Let's begin with a phenylalanine. It sits in a loop of our target, a DUF6876 domain-containing protein from Chryseobacterium, an aromatic ring in a stretch of charged and polar residues. Facing it is a minibinder of 64 residues.

Here is the target: MTKRIKRRNSANELYDNYTFPQKLIQYRNGIHITEGIYDIVHNENFSQIIDIICRHKKNFEVEIWKFSRQHENRFTLMASNTLNIPFLKLENIEADFYFDDLILIKKNRLICLPIEENLY

And here is the starting binder: NDYVYTNKDIKDIVAIIRRLMKEYGFDPNDEELLEKLFNYVVDEAEYDLEKIEKLLIEKIKEYQ

Computed backbone of the complex, before any changes:
Amino acid sequence: MTKRIKRRNSANELYDNYTFPQKLIQYRNGIHITEGIYDIVHNENFSQIIDIICRHKKNFEVEIWKFSRQHENRFTLMASNTLNIPFLKLENIEADFYFDDLILIKKNRLICLPIEENLY
Amino acid sequence: NDYVYTNKDIKDIVAIIRRLMKEYGFDPNDEELLEKLFNYVVDEAEYDLEKIEKLLIEKIKEYQ
């Protein structure tokens, strides 16, 4: 019997043409976002999640934020430091988001896509 | 709180936690316990390794 593996529909795989540095966009609370984050906010209605990241009080030099579908329109947001220690997990977030997941990086008061991390 | 934990800070805290876990009879590779202790001390204390170690000792004893 052949087991079918469901392909994960990741936003990071579609938003992959951000390979040149651009002017950073001021967002909130002294935090900037990249062109890629700006596009996701507007195209995918993602401002709710970026706002959570901006308001989170624990700060690590590099933070890895993973937004993942649980089922239907319910999502988990998890944040980890560079040693992969989770420091936040929010479940059951209602969102109108097409993809199954999205990974974001926060560092130096900048939120970016993984492909953009080394451009700034 | 404006303090930003550096990668070195995180490594230093984790090293203390794993040493205490071993000292108090826990598996130093128990990642669930590590996560609990790490987040407890980051939530409870400003970055001060001496204070962090004291808080961790008190907390880890609760799990024995």

Every structure and every change in binding we discuss is computed, not measured.

That phenylalanine is the target's F60, and the binder's V4, Y5, I10 and F38 gather around it. The binder's opening loop runs along target residues N59 to E61, its first helix covers the target's L83, and its second helix meets the target's K58, I85, P86 and F87.

## Design 1: N7R and K11F

We start with two swaps in the first helix, N7R and K11F, and according to the prediction they make the binder far worse at holding the target. N7 hydrogen-bonds to the target's T82 and, through its backbone, to E61, while K11 rests on the target's L83. The variant cannot be placed reliably, so we have no new contacts to read. The bulkier side chains may not fit, but we cannot blame either alone. We keep the starting binder.

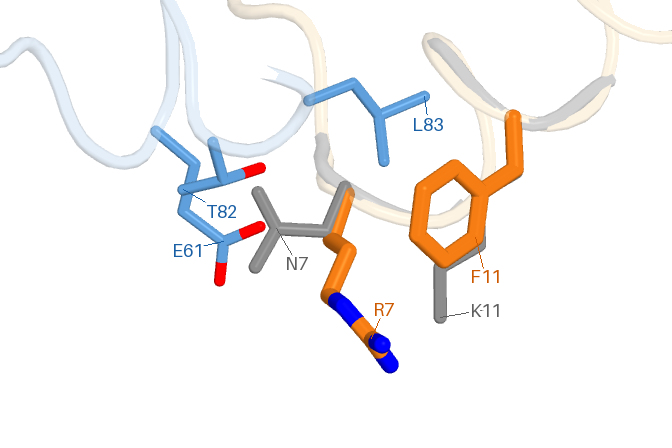
N7R and K11F laid onto the earlier pose, with old side chains in gray, new ones in orange and the target's E61, T82 and L83 in blue. Each close-up shows one of several predicted models, with close polar atoms joined by dashes; the text goes by what most predictions agree on, which may be fewer bonds.

## Design 2: Y5V

Per the model, Y5V in the opening loop probably lowers affinity for the target. Tyrosine and valine both make backbone-to-backbone hydrogen bonds with the target's N59 and E61, and both touch its F60. Elsewhere, the binder's K11 leaves the target's L83. These contacts explain little, though a small valine plausibly covers F60 less well than a ring does. The tyrosine stays.

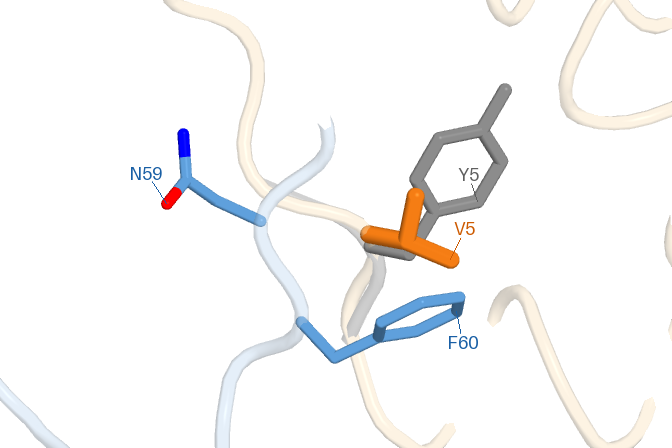
Y5V beside the target's N59 and F60.

## Design 3: V42T

What V42T, in the second helix, does to predicted binding is strengthen it greatly. Valine simply lies against the target's K58, whereas threonine keeps that contact and adds a hydrogen bond. The two are nearly the same shape, with a hydroxyl replacing a methyl, so the likely benefit is a polar partner for the lysine at little cost in fit.

Notice that the binder's K11 leaves the target's L83 here too, so that contact seems dispensable. This becomes the best design so far.

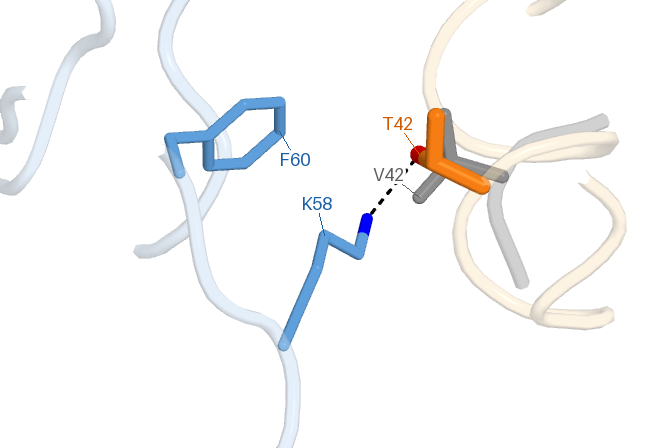
V42T with the target's K58 and F60.

## Design 4: I10V and L34M

Introduced into the best design so far, I10V and L34M produce a gain in predicted binding. In the first helix, the smaller valine still touches the target's F60, N81 and L83. In the second, leucine has no consistent contact, but the longer, more flexible methionine reaches the target's I85. Meanwhile the binder's N7 gives up the target's T82 and settles against E61.

The added hydrophobic contact is a tempting explanation, although the swaps are never tested apart. We carry both forward.

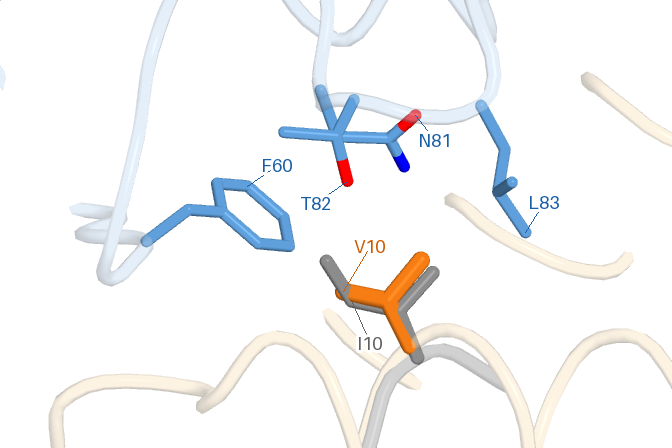
I10V among the target's F60, N81, T82 and L83.

## Design 5: Y3F

With Y3F in the opening loop, the complex is predicted to form far less readily. Y3 only grazes the target's N59, and the swap removes just a hydroxyl, yet the variant finds no convincing position on the target. The contacts do not explain this, and we leave the swap behind.

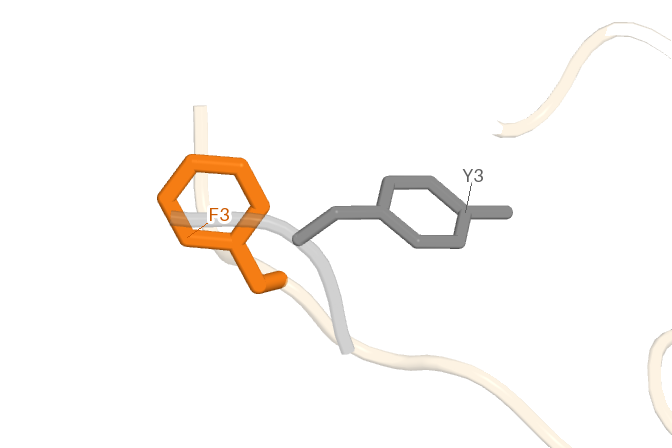
Y3F laid onto the earlier pose, with no target residue near enough to draw.

## Design 6: N7T

According to the prediction, N7T makes the binder much worse at holding the target. N7 starts the first helix, lying against the target's E61 and hydrogen-bonding to it through the backbone. Threonine could in principle keep a backbone bond, but no dependable complex emerges. Since the earlier design with arginine here also loses ground, asparagine's particular shape may suit this junction of loop and helix. We keep it.

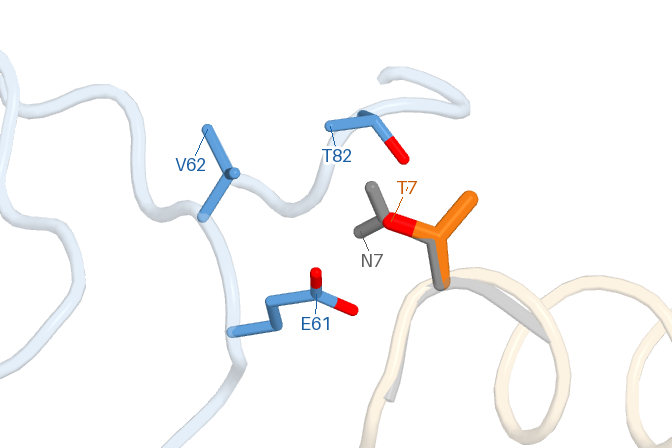
N7T laid onto the earlier pose, near the target's E61, V62 and T82.

## Design 7: Y5K and N39D

Per the model, Y5K with N39D probably lowers affinity, and by a large margin. Y5 lies on the target's F60, while N39, in the second helix, touches the target's F87 and hydrogen-bonds to its K58 and the backbone of P86.

The variant's placement is uncertain, so we reason from chemistry. Lysine lacks the ring, and aspartate cannot donate a hydrogen bond to a backbone carbonyl as asparagine can. Either could matter, and neither is kept.

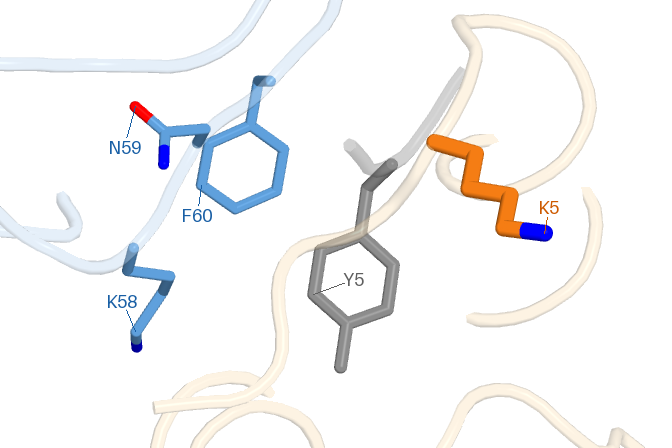
Y5K laid onto the earlier pose, beside the target's K58, N59 and F60.

## Design 8: T6I and D43Q

What T6I and D43Q do to computed binding is weaken it sharply. T6, in the opening loop, only brushes the target's E61, while D43, in the second helix, forms a salt bridge with the target's K58. Neutral glutamine cannot supply that charge pairing, which is a plausible cause. But with two swaps and no trustworthy structure, the isoleucine remains a suspect too. We drop both.

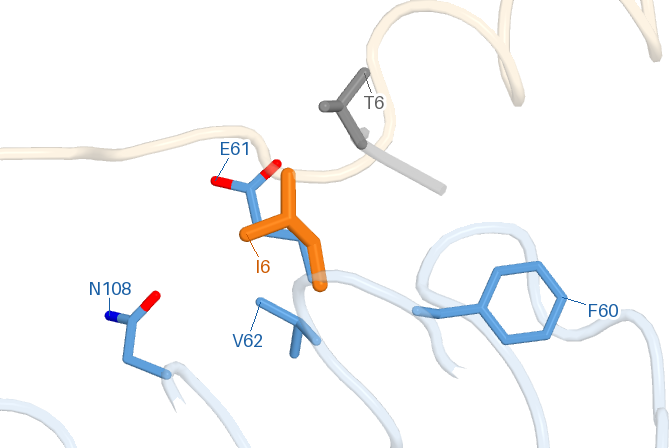
T6I laid onto the earlier pose, with the target's F60, E61, V62 and N108.

## Design 9: F38Y

Introduced into the best design so far, F38Y produces a large loss in predicted binding. From the second helix, F38 presses against the target's F60 and I85, both hydrophobic. Tyrosine adds a hydroxyl, which needs room and a hydrogen-bonding partner, and this patch may offer neither. That is an inference, since the variant has no reliable bound structure. The phenylalanine stays.

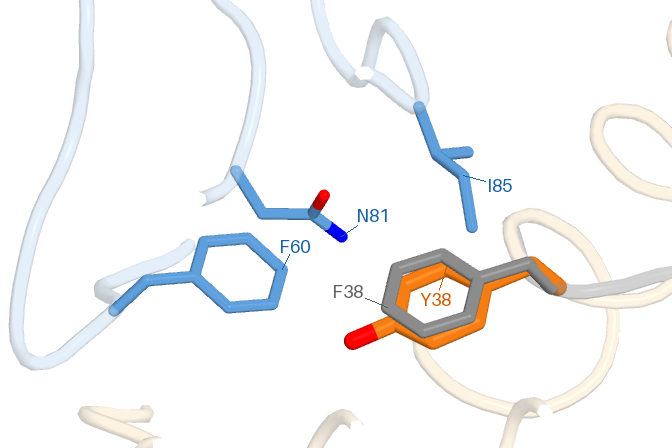
F38Y laid onto the earlier pose, facing the target's F60, N81 and I85.

## Design 10: Y5S and M34S

With Y5S and M34S, the complex is expected to form much less readily. Y5 covers the target's F60 and M34 reaches its I85, and a small, polar serine is unlikely to do either job. We get no credible arrangement for the variant. Lost hydrophobic contact is a reasonable guess, though we cannot divide it between the positions, and both swaps are discarded.

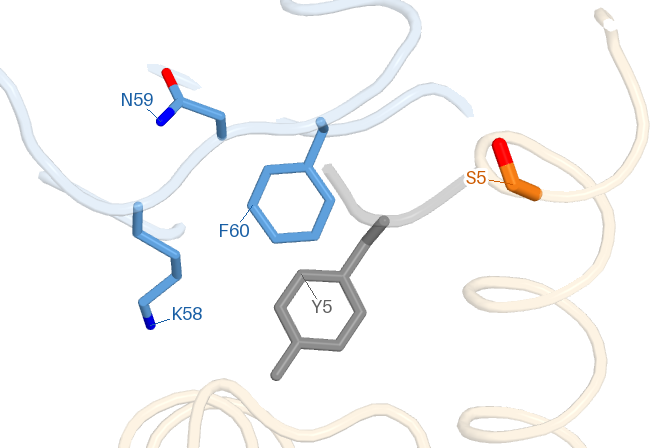
Y5S laid onto the earlier pose, next to the target's K58, N59 and F60.

## Design 11: F38S

According to the prediction, F38S leaves the binder far worse at holding the target. The ring that meets the target's F60 and I85 is gone, and where the binder sits becomes unclear. Put this beside F38Y: adding a hydroxyl and removing the ring are both costly. The position seems to call for something large and wholly nonpolar, so we keep F38.

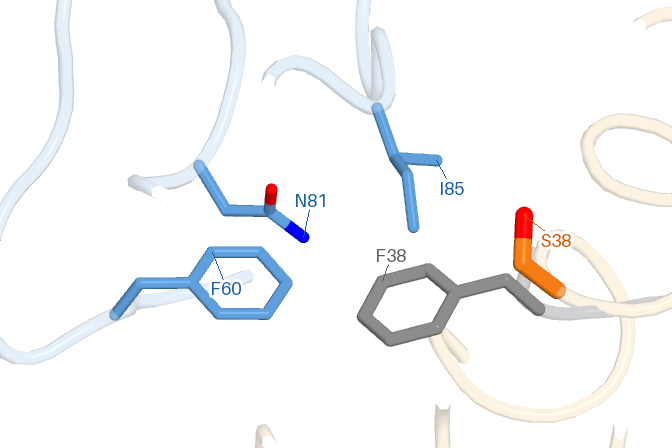
F38S laid onto the earlier pose, with the target's F60, N81 and I85.

## Design 12: V4S and E35Y

Per the model, V4S with E35Y probably reduces affinity. In the opening loop, valine touches the target's N59 and F60; serine stays on N59 and gains a backbone hydrogen bond to it, but loses F60. In the second helix, tyrosine rests on the target's P86 just as glutamate does. Perhaps the new bond does not repay the lost hydrophobic contact, although the tyrosine may also contribute. Neither swap goes forward.

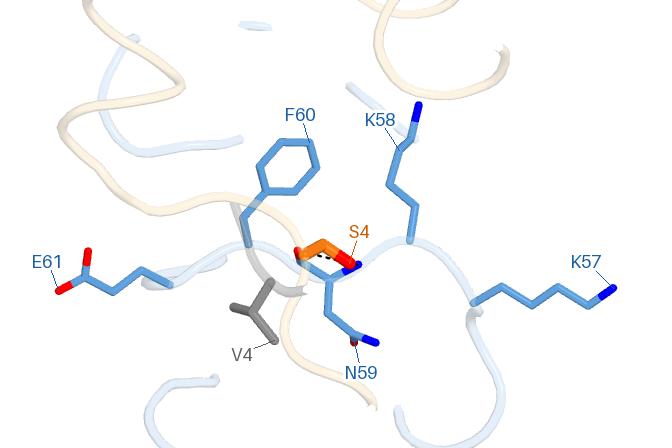
V4S alongside the target's K57, K58, N59, F60 and E61.

## Design 13: N1D and Y3K

What N1D and Y3K do to modelled binding is strengthen it. Both sit at the binder's N-terminal tip and do little directly. N1 skims the target's K57 and N59, whereas D1 has no lasting contact, and K3 only grazes N59, as the tyrosine does.

The gains appear elsewhere. The binder's D2 forms a salt bridge with the target's R109, its Y5 meets the target's K58, and its Y47 hydrogen-bonds to the backbone of the target's K57. The pair may let the binder settle a little differently, though why lysine is tolerated where phenylalanine is not remains unexplained. With both swaps, this is the best design so far.

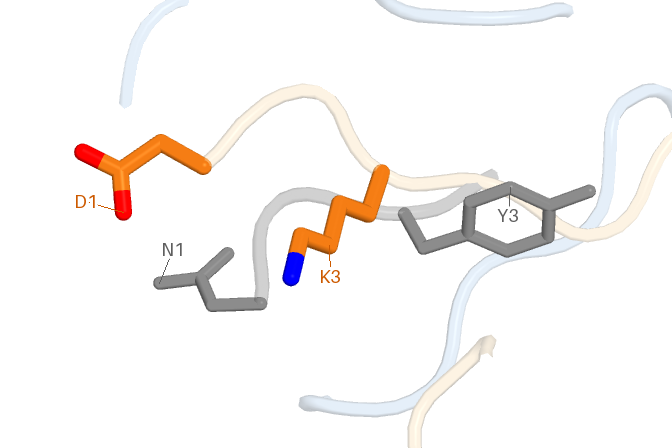
N1D and Y3K, with the old binder laid onto the new pose and no target residue near enough to draw.

## Design 14: M34I and D43E

Brought into the best design so far, M34I and D43E produce a steep loss in predicted binding. Both are in the second helix. Isoleucine hardly reaches the target's I85, where methionine sits against it. Glutamate keeps the salt bridge to the target's K58 and also lies along that lysine, while the binder's Y5 loses contact with it.

The swaps look conservative, but one side chain may now be too short, or the other too long. We keep M34 and D43.

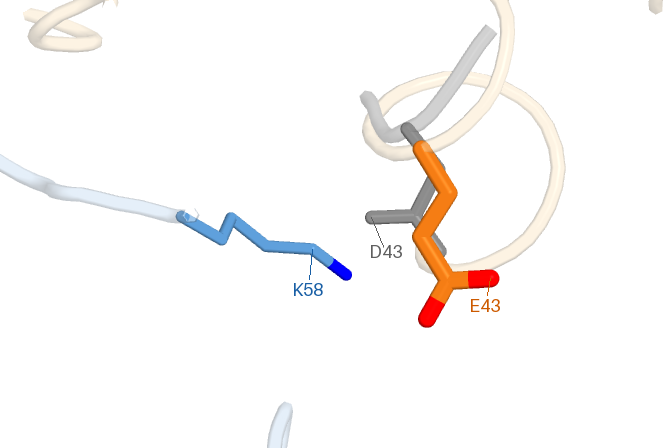
D43E with the target's K58.

## Design 15: E35T and N39D

With E35T and N39D in the second helix, the modelled complex forms less readily. E35 by now touches the target's I85 and P86, and threonine keeps only P86. D39 makes a salt bridge and a backbone hydrogen bond with the target's K58, but loses asparagine's contacts with P86 and F87.

Elsewhere, the binder's T42 gains the target's F60, while its Y5 and Y47 let go of the target's K58 and K57, respectively. An extra charge pair apparently does not cover these losses, and we adopt neither swap.

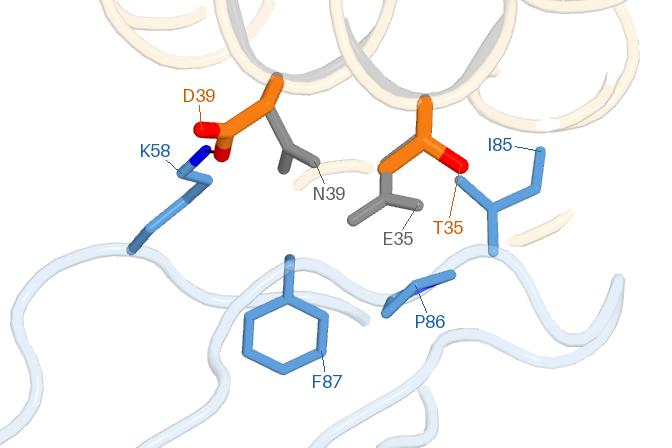
N39D and E35T with the target's K58, I85, P86 and F87.

## Design 16: Y5V and Y47D

According to the prediction, Y5V and Y47D make the binder far worse at holding the target. Y5 lies against the target's K58 and F60, and Y47, in the loop after the second helix, hydrogen-bonds to the target's backbone at K57 and N59. The variant cannot be positioned with confidence. Y5V is already unfavorable alone in an earlier background, and aspartate may be too short to replace Y47. Both tyrosines stay.

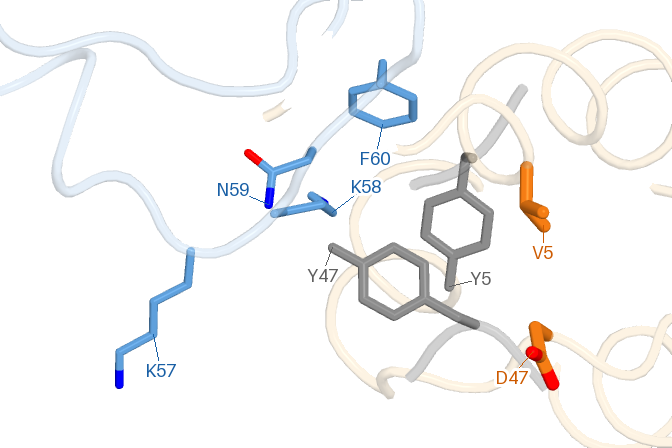
Y5V and Y47D laid onto the earlier pose, beside the target's K57, K58, N59 and F60.

## What this target wants

The best design overall is design 13, which carries N1D, Y3K, I10V, L34M and V42T. It is predicted to bind far better than the start, with a confidently modelled interface.

Here is its sequence: DDKVYTNKDVKDIVAIIRRLMKEYGFDPNDEELMEKLFNYVTDEAEYDLEKIEKLLIEKIKEYQ

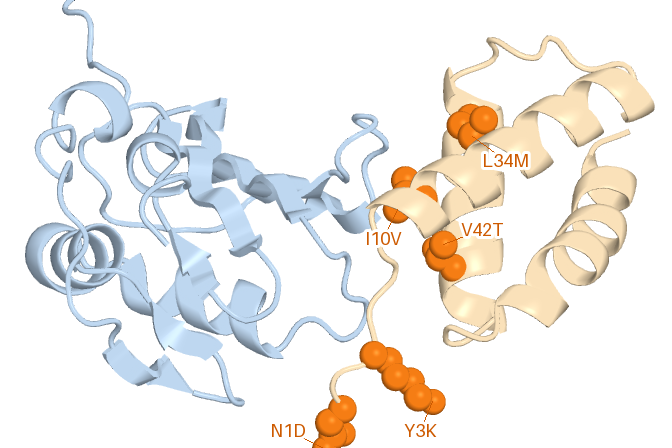
The whole final complex, with the target in pale blue, the binder in pale orange and side chains that differ from the start as orange spheres.

So what do the predictions favor? First, they favor hydrophobic cover for the target's F60, L83 and I85. The binder provides it with valines at 4, 10 and 14, a tyrosine at 5, a long methionine at 34 and a phenylalanine at 38.

Second, they favor polar partners around the target's K58: asparagine at binder position 39, aspartate at 43 and threonine at 42, the one gain we can assign to a single swap. Around these, the binder's Y5 and N7 hold the target's loop through backbone hydrogen bonds, Y47 bonds to that same loop, and D2 pairs with the target's R109.

The predictions argue against a hydroxyl at binder position 38, against replacing Y5 or N7, and against phenylalanine at 3. Less directly, from paired swaps, they discourage shortening 34, putting a charge at 39, or changing the length or charge of 43. In short, they favor a binder that keeps nonpolar surface on the target's phenylalanine and offers its lysine polar groups of suitable reach.